DWA2 is a WD repeat-containing protein from Arabidopsis thaliana. The site considered here spans strands and loops, where aromatic side chains sit among acidic and basic ones. Our binder is a 115-residue nanobody. Every structure and binding effect below is computed, with nothing measured at the bench.

Target sequence: MQGGSSGIGYGLKYQARCISDVKADRDHTSFLTGTLSLKEENEVHLLRLSSGGSELLCEGLFSHPNEIWDLASSPFDQRIFSTVFSTGDSYGAAIWQIPEPYGQSNSSTLECVASLDAHVGKINCVLWCPSGNSDKLISMDEQNLVFWSLDSSKKSAEVLSKESAGMRHSLSGGAWNPHDVNSVAATSESSIQFWDLRTMKKNNSIERAHVRNVDYNLKREHILVSADDESGIHLWDLRKTKFPVQELPGHTHWTWAVRCNPEYEELILSVGTDSAVNLWFASASSEHKTSESPVEASRQRVNPLLNSYTDYEDSVYGLAWSSREPWIFASLSYDGRVVIESVKPFLPRR

Starting nanobody: QLQLVESGGGLVQAGGSLRLSCTASGRTYAMGWFRQGPGKEREFVAWISGSGGSTYYADSVKGRFTISRDNAKNTLYLQMNSLKSEDTAVYYCAAEGWTYGLDSWGKGTRVTVSS

Predicted structure:
């Protein structure tokens, strides 16, 4: 027995919480991840899945000055990514560039392209615009949203607008609507808020306590999935937000993150502080449920859980599908263990 | 706002033991202990993941101190054995915020190790 893991593993030497798919890498399935060491300097690792799919290779190892709480790769430039970090007396976010040559066991110094310094409070996330070009970002602290334009050639970021949510809302994260680049969902302790970037106004909300994470379905334009600490995972039809269209149990402790699959619209992954990754099948619609009465309904599968991955030593915080190979996902547990798994056995039949 | 309240500090002879407690007013994630000795900067002591699965220690306390938690009681512990005069400090409980970051700090409990 070779160590007790069923997936392809890679170990960071320190605590970690964040991993991102390098969507812009068209040649390889790659991920960026970073450490959260409280006693050591921190690192960013660029990981590549080998051509045979049998191991993760470290193709870049870079020093980072502070603990990395969140990390996101640019969807349009494989060398560009953001980090969110805190120190004992400051909070920050910055945009970094991986030096050339990309992906060849690079250990050169990262170049800081821009600091996102329009915040007073703790920055919780940076969101990259998912379509168009790579020059638009949102950053959030507990009270404010800041909309940025990035100029990579001038190594600068310009504030396009900044708006307070009004009263303290404890904003925690969000997602950019891939079907409407003017729309962003922001999560908080009390609600999911929907912001129009043209006006910088909140134009709708879903009242729900301790919403930790949201993600938009890439194929079903009106579907948003949410995770909250109280009641698990909910699917929302944004045209009718009074009630969710489906509920999933989530985890036996807090559901930390949810991710819709970029190609298979029924597949949702979740990770939790119960040290598990759960794969869900979500096909229900609020408008009609044909399986409820007829005899054939008694044979239809009603358990949405397709698989549970439980071979982890600590809470799982990081989760990313591969856009290049959408049956592949990476997970990251707090002890710094990255695991790659394939969901091919569970893909829906078409 | 998360509130953290430390207890269990006191005067102890060198070589002795103390157990510190930190009770949280709400939801807790990764937590740990820092300390600040007389005229010194605050320093890391020990850290524990939200599940309790991973623990981390400063080199100066490794082998002597044990961090643990009881998530049902929202309580963090630090068992301090083989205490030395260098361990004299105000000990602070700290916790990750609701999202992340070290947002919450207690007011501290004093430990004095006499020879």
């Amino acid at each position: 027995m070779q160590g007790g893991s069923s997936g392809i593993g890679y170990g960071l030497k320190y605590q970690a919480r964040c991993i991102s798919d390098v969507k812009a890498d068209r040649d390889h399935t790659s991920f960026l991840t970073g450490t959260l060491s409280l006693k050591e300097e921190n690192e960013v690792h660029l990981l590549r899945l080998s051509s045979g799919g049998s191991e993760l290779l470290c193709e870049g190892l870079f020093s980072h000055p502070n603990e990395i709480w969140d990390l996101a790769s640019s969807p349009f430039d494989q060398r560009i990514f953001s980090t969110v970090f805190s120190t004992g007396d400051s909070y920050g976010a910055a945009i970094w560039q991986i030096p050339e040559p990309y992906g060849q066991s690079n250990s050169s110094t990262l170049e800081c392209v821009a600091s996102l310094d329009a915040h007073v409070g703790k920055i919780n996330c940076v969101l990259w615009c998912p379509s168009g070009n790579s020059d638009k970002l949102i950053s959030m602290d507990e009270q404010n949203l800041v909309f940025w334009s990035l100029d990579s050639s001038k190594k600068s970021a310009e504030v396009l607008s900044k708006e307070s949510a009004g009263m303290r809302h404890s904003l925690s994260g969000g997602a950019w609507n891939p079907h409407d680049v003017n729309s962003v969902a922001a999560t908080s302790e009390s609600s999911i808020q929907f912001w129009d970037l043209r006006t910088m106004k909140k134009n709708n909300s879903i009242e729900r306590a301790h919403v930790r994470n949201v993600d938009y379905n890439l194929k079903r334009e009106h579907i948003l999935v949410s995770a909250d600490d109280e009641s698990g995972i909910h699917l929302w039809d944004l045209r009718k937000t009074k009630f969710p269209v489906q509920e999933l149990p989530g985890h036996t402790h807090w559901t930390w993150a949810v991710r819709c699959n970029p190609e298979y619209e029924e597949l949702i992954l979740s990770v939790g502080t119960d040290s598990a990754v759960n794969l869900w099948f979500a096909s229900a619609s609020s408008e009609h449920k044909t399986s409820e009465s007829p005899v054939e309904a008694s044979r239809q599968r009603v358990n949405p859980l397709l698989n549970s991955y439980t071979d982890y030593e600590d809470s799982v915080y990081g989760l990313a599908w591969s856009s290049r190979e959408p049956w592949i996902f990476a997970s990251l547990s707090y002890d710094g263990r990255v695991v790659i798994e394939s969901v091919k056995p569970f893909l829906p039949r078409r | 706002q998360l509130q953290l309240v430390e207890s269990g500090g006191g005067l102890v002879q060198a070589g002795g033991s103390l157990r510190l407690s930190c009770t949280a007013s709400g939801r807790t994630y990764a937590m740990g202990w820092f300390r600040q000795g007389p005229g010194k900067e605050r320093e890391f002591v020990a850290w524990i993941s939200g599940s309790g699965g991973s623990t981390y220690y400063a080199d100066s306390v490794k082998g002597r101190f044990t961090i643990s938690r009881d998530n049902a009681k929202n309580t963090l512990y630090l068992q301090m054995n083989s205490l030395k005069s260098e361990d004299t400090a105000v000990y602070y409980c700290a916790a990750e915020g609701w999202t992340y970051g070290l947002d919450s700090w207690g007011k501290g409990t004093r430990v004095t190790v006499s020879s």

Numbering runs sequentially along each chain, with no antibody scheme. Each variant mutates the parent, the best nanobody so far. Mutated residues are always the binder's, and the partners they touch are DWA2's.

## Variant 1: positions 47, 99 and 101

Problem: Binder W47 contacts target L38 and Y334, T99 hydrogen-bonds to K122 and N124, and G101 grazes W69 and K122. Which way does predicted binding move with W47→S, T99→S and G101→D?

Solution: Sharply downward, so the parent stays. No reliable pose emerges to show which mutation is responsible.

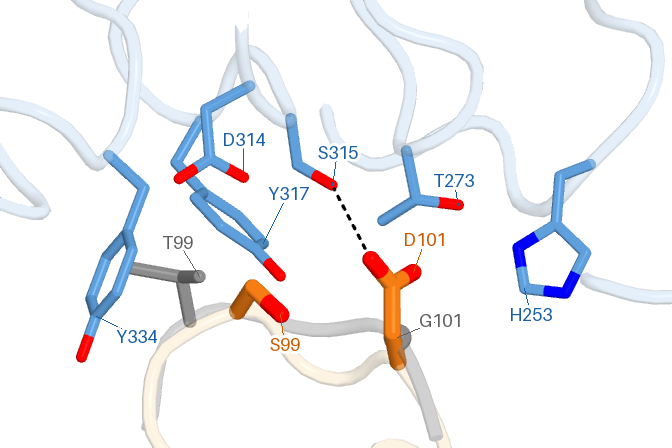
T99→S and G101→D near target D314, Y317 and Y334, with the old binder overlaid on the new pose, old side chains gray, new ones orange and target residues blue. Each close-up shows one of several predicted models, with close polar atoms joined by dashes; a bond that most other predictions lack is treated as absent in the text.

## Variant 2: positions 47 and 99

Problem: W47 still meets target L38 and Y334, and T99 meets K122, N124 and S172. Should we expect W47→Y with T99→S to change binding?

Solution: Yes, much for the worse in the prediction. Both mutations look conservative, yet the binder cannot be placed with confidence.

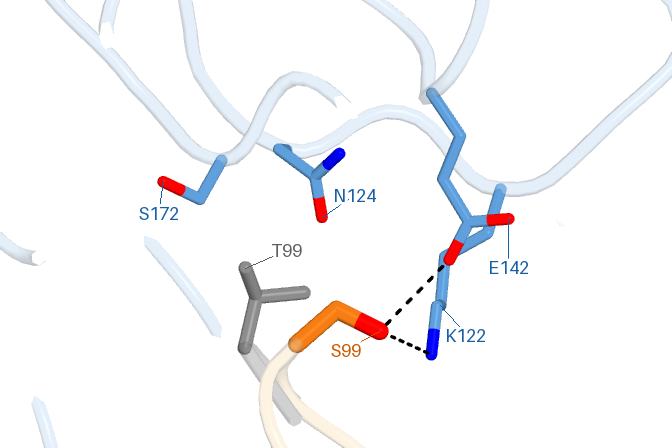
T99→S beside target K122, N124, E142 and S172.

## Variant 3: positions 30, 47, 54 and 99

Problem: A30 brushes target Y334, S54 hydrogen-bonds to D314, and W47 and T99 sit as before. Are A30→E, W47→S, S54→T and T99→S tolerated together?

Solution: Yes, and predicted affinity even improves, making this the parent. E30 forms a salt bridge with target R17 and a hydrogen bond to Y317. T54 keeps D314, S99 keeps K122, and S47 makes only light contact. E30 may compensate for the lost tryptophan, though it is not tested alone.

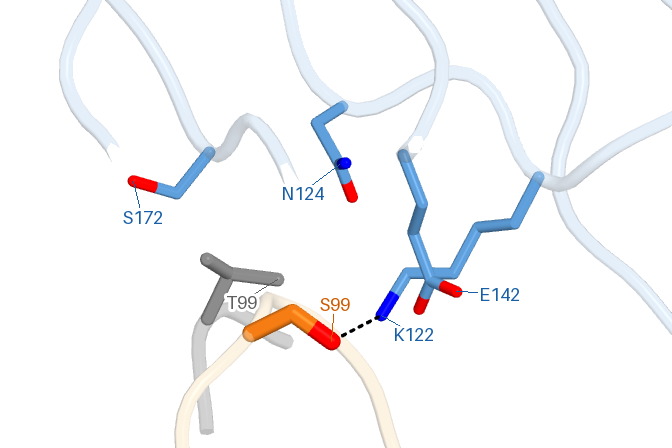
T99→S among target K122, N124, E142 and S172.

## Variant 4: positions 29, 53 and 54

Problem: Y29 lies against target R212, W254 and W256, while G53 skims D314 and T54 bonds to it. Is the Y29→Q, G53→K, T54→D variant predicted to bind better?

Solution: No, it is predicted worse, with no dependable pose. Losing an aromatic ring could hurt, as could placing an acid beside target D314.

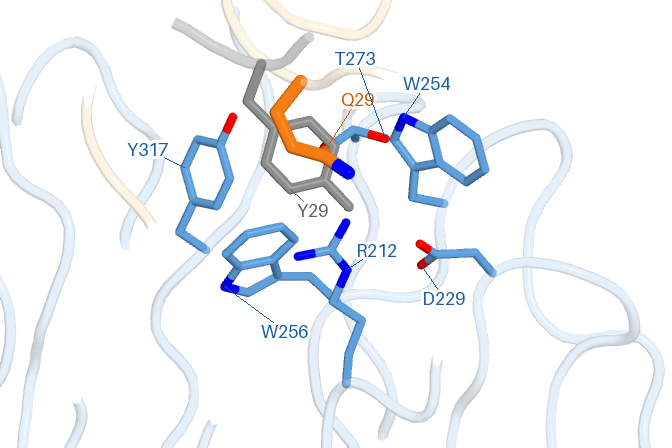
Y29→Q near target R212, W254 and W256.

## Variant 5: positions 50, 54 and 102

Problem: G50 has no steady partner, T54 bonds to target D314, and L102 touches L38, W69 and Y91. How would you characterise G50→P, T54→S and L102→F?

Solution: Favourable: modelled binding improves, and all three carry forward. P50 rests on target W254 and T273, S54 bonds to the E313 backbone, and F102 only grazes Y334. The new packing may outweigh the loss of binder E30's salt bridge.

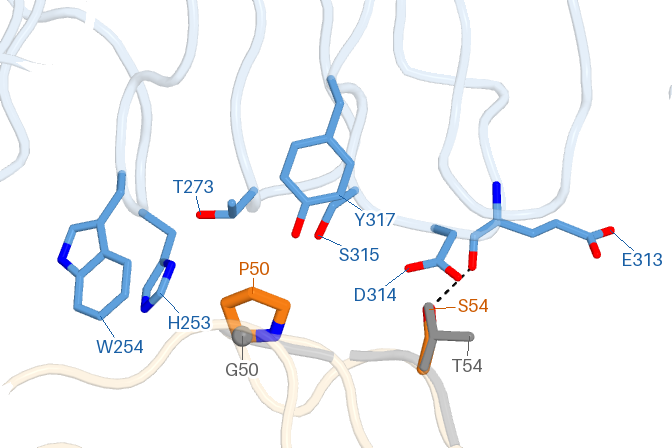
T54→S and G50→P near target W254, T273 and E313, with the old binder overlaid on the new pose.

## Variant 6: positions 28 and 104

Problem: T28 lightly touches target W254, and S104 has no lasting contact. Where does predicted binding go with T28→S and S104→Y?

Solution: Far downward. The mutated positions' contacts are unchanged and do not explain it. Elsewhere, binder R27 loses its salt bridge to target D229, suggesting an indirect effect.

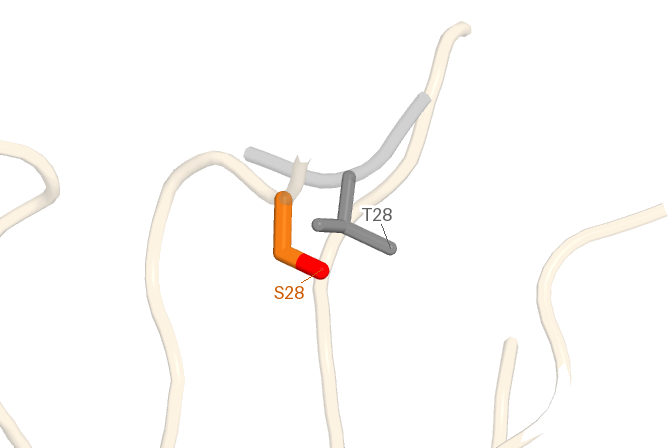
T28→S, with no target residue near enough to draw.

## Variant 7: positions 32, 102 and 104

Problem: F102 brushes target Y334, while G32 and S104 lack steady partners. Should G32→A, F102→L and S104→Y leave binding intact or change it?

Solution: They probably change predicted binding for the worse. None of the new residues engages DWA2 steadily, and the cause is unclear.

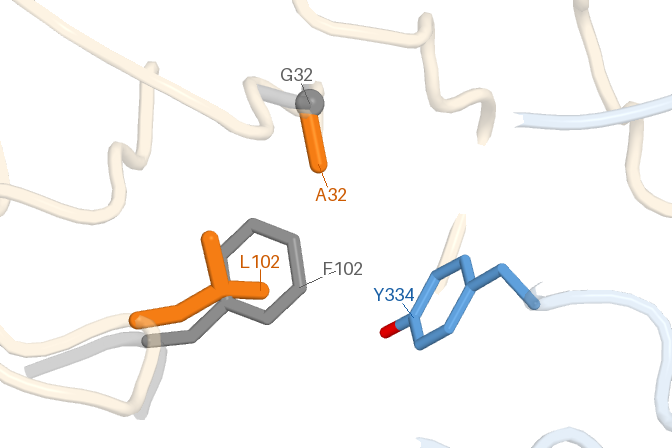
F102→L and G32→A with target Y334.

## Variant 8: positions 49 and 104

Problem: S49 just reaches target D314 and S315, and S104 remains unengaged. Is S49→N with S104→Y tolerated?

Solution: Yes, with computed affinity about unchanged, so the parent stays. N49 hydrogen-bonds to both target residues, while Y104 finds no partner. Binder R27 loses packing against target D229, perhaps offsetting the gain.

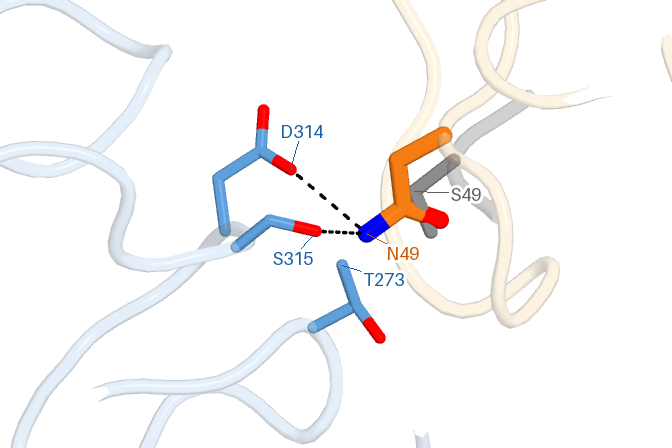
S49→N beside target T273, D314 and S315.

## Variant 9: positions 49 and 99

Problem: S49 skims target D314 and S315, and S99 now bonds to E142. Does S49→N with S99→N give a better predicted binder?

Solution: No, a comparable one. N49 bonds to target D314 and S315, and N99 to N124, E142 and S170. These hydrogen bonds may only repay the cost of stripping water from polar groups.

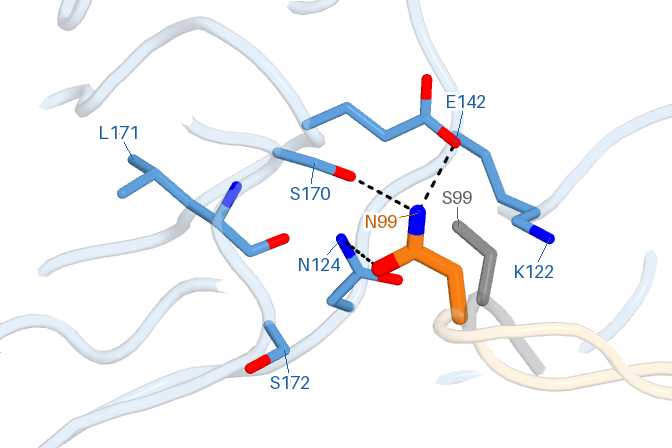
S99→N near target N124, E142 and S170.

## Variant 10: positions 50 and 102

Problem: P50 sits against target W254 and T273, and F102 grazes Y334. What is the effect of P50→W with F102→W?

Solution: Favourable: predicted binding improves, giving a new parent. W50 adds target H253 to its partners, and W102 reaches L38. The larger rings plausibly bury more surface, though their contributions cannot be separated.

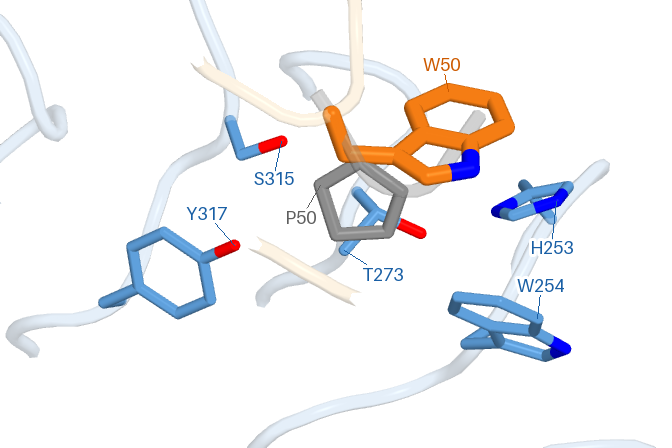
P50→W beside target H253, W254 and T273.

## Variant 11: position 49

Problem: In this parent, S49 hydrogen-bonds to target D314 and leans on Y334. Which way does S49→N move modelled binding?

Solution: Steeply downward. N49 keeps target D314 but loses Y334, and binder Y29 comes off target T273 and Y317. Asparagine was tolerated in combinations on the previous parent, so its fit seems to depend on its surroundings.

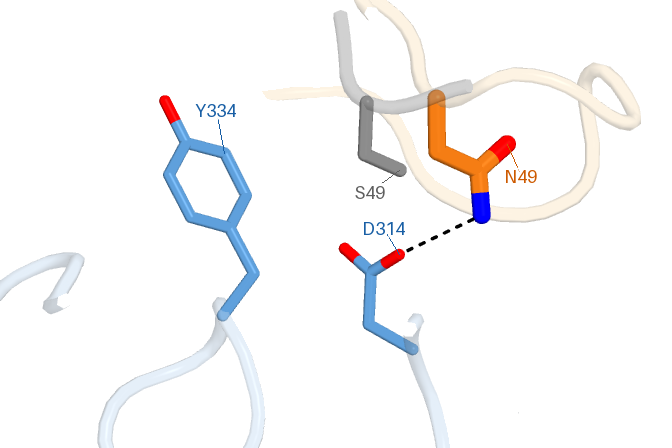
S49→N with target D314 and Y334.

## Variant 12: position 47

Problem: S47 makes faint contact with target Q15. Should we expect S47→R to alter binding?

Solution: No, predicted binding stays about level, and the parent is kept. R47 packs against target Q15 and pairs with E67, but binder Y29 loses packing on target R212 and T273. The changes may cancel.

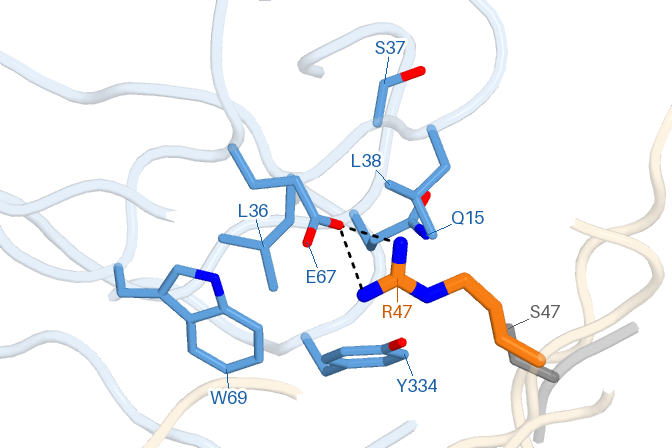
S47→R near target Q15, L38 and E67.

## Variant 13: positions 28 and 50

Problem: T28 grazes target W254, while W50 covers H253, W254 and T273. Are T28→Y and W50→H tolerated?

Solution: No, predicted affinity drops. Y28 gains no contact, and H50 retains only target H253. Uncovering W254 and T273 is a plausible cause, although Y28 may share the blame.

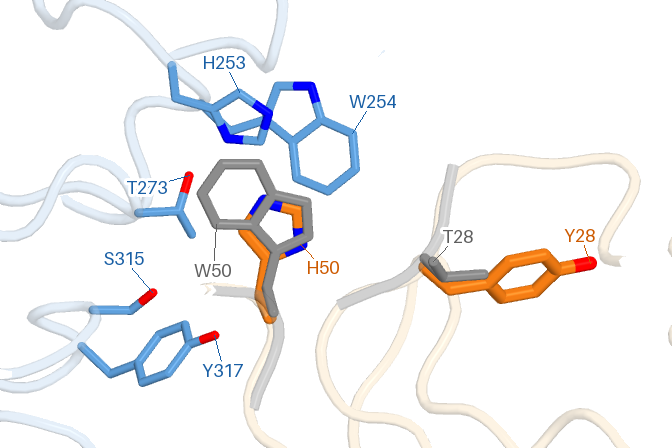
W50→H and T28→Y near target H253, W254 and T273.

## Variant 14: positions 50 and 102

Problem: W50 spans target H253, W254 and T273, and W102 rests on L38. Is W50→P with W102→Y predicted to bind better?

Solution: No, it is predicted far worse. P50 keeps target W254 and T273, but Y102 hardly reaches L38, and binder E30 loses its salt bridge to target R17. Shrinking both rings may loosen the fit.

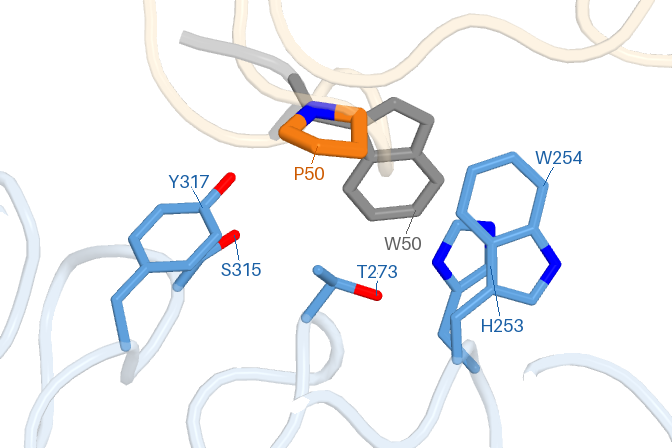
W50→P beside target H253, W254 and T273.

## Variant 15: positions 47 and 50

Problem: S47 skims target Q15, and W50 covers H253, W254 and T273. How would you characterise S47→R with W50→P?

Solution: Favourable: computed binding improves, and this becomes the parent. The pose shifts, and R47 now bonds to target Q15, lies against Y334 and forms a salt bridge with D314. P50 holds W254 and T273. Since arginine alone was neutral, proline may permit a pose in which it becomes useful.

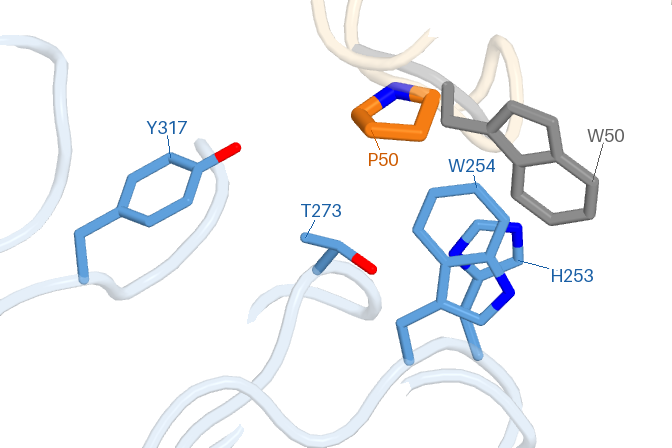
W50→P near target H253, W254 and T273, with the old binder overlaid on the new pose.

## Variant 16: position 56

Problem: Y56 packs against target Q15 and D335. In which direction does Y56→H take predicted binding?

Solution: Downward. H56 has no steady partner, and binder S99 loses target N124 and S172. The smaller ring probably cannot reach as far as tyrosine does.

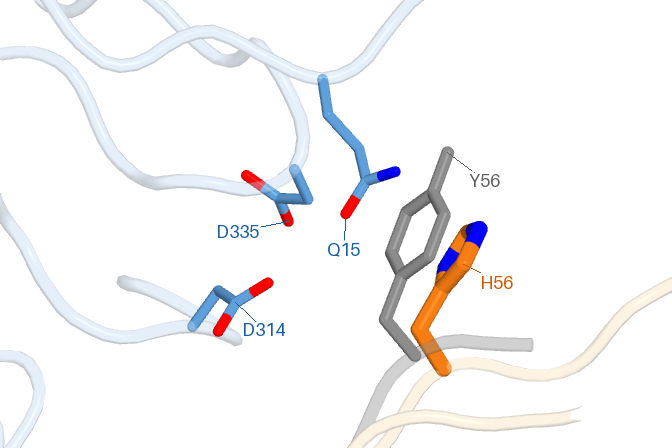
Y56→H near target Q15, D314 and D335.

## Variant 17: positions 49, 102 and 104

Problem: S49 grazes target S315, W102 now only brushes W69 and Y334, and S104 is unengaged. Should S49→N, W102→L and S104→Y leave binding intact?

Solution: Yes, predicted binding is about the same, so the parent stays. N49 bonds to target S315 and the T273 backbone, while L102 and Y104 make no lasting contact. The tryptophan may matter little in this pose.

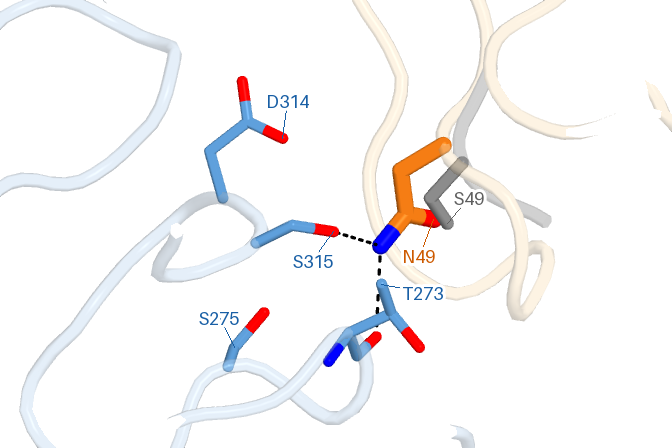
S49→N beside target T273, S275, D314 and S315.

## What DWA2 wants from a binder

Variant 15 is the best overall, with a confidently modelled interface and far better predicted binding than the start. Its net mutations are A30→E, W47→R, G50→P, T99→S and L102→W.

Final nanobody: QLQLVESGGGLVQAGGSLRLSCTASGRTYEMGWFRQGPGKEREFVARISPSGGSTYYADSVKGRFTISRDNAKNTLYLQMNSLKSEDTAVYYCAAEGWSYGWDSWGKGTRVTVSS

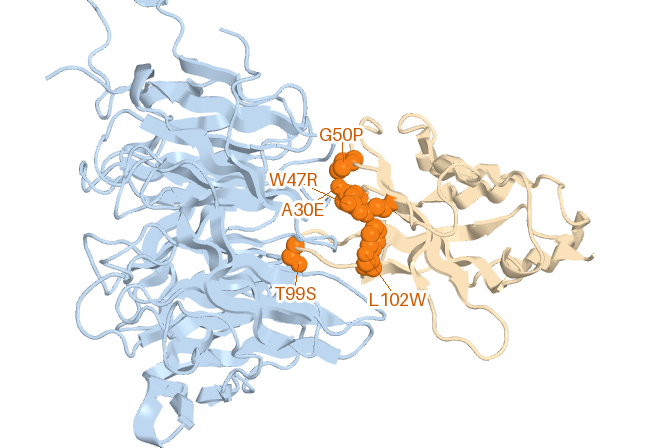
The final complex, with DWA2 pale blue, the binder pale orange and side chains that differ from the start as orange spheres.

The predictions favour aromatic packing supported by complementary charges. Binder W98 lies against target S172, H210 and R212, and binder Y100 against target W69 and K122. Binder R27 pairs with target D229 and E230, E96 with target R17, and D103 with target K122. These five positions were never mutated, so their importance is inferred from contacts.

Among the tested positions, the predictions favour glutamate at 30 beside target Y317, and a proline or tryptophan at 50 covering target W254 and T273. The best combination pairs proline at 50 with arginine at 47, which reaches target D314. Tyrosine is preferred to histidine at 56. On weaker evidence, keep binder T28 and Y29, a small hydroxyl side chain at 54, and tryptophan at 102 when 50 is also tryptophan.

The predictions argue against trading packing for extra polar contacts. Asparagine at 49 often adds hydrogen bonds, yet no variant carrying it improves on its parent, and alone it sharply lowers predicted binding.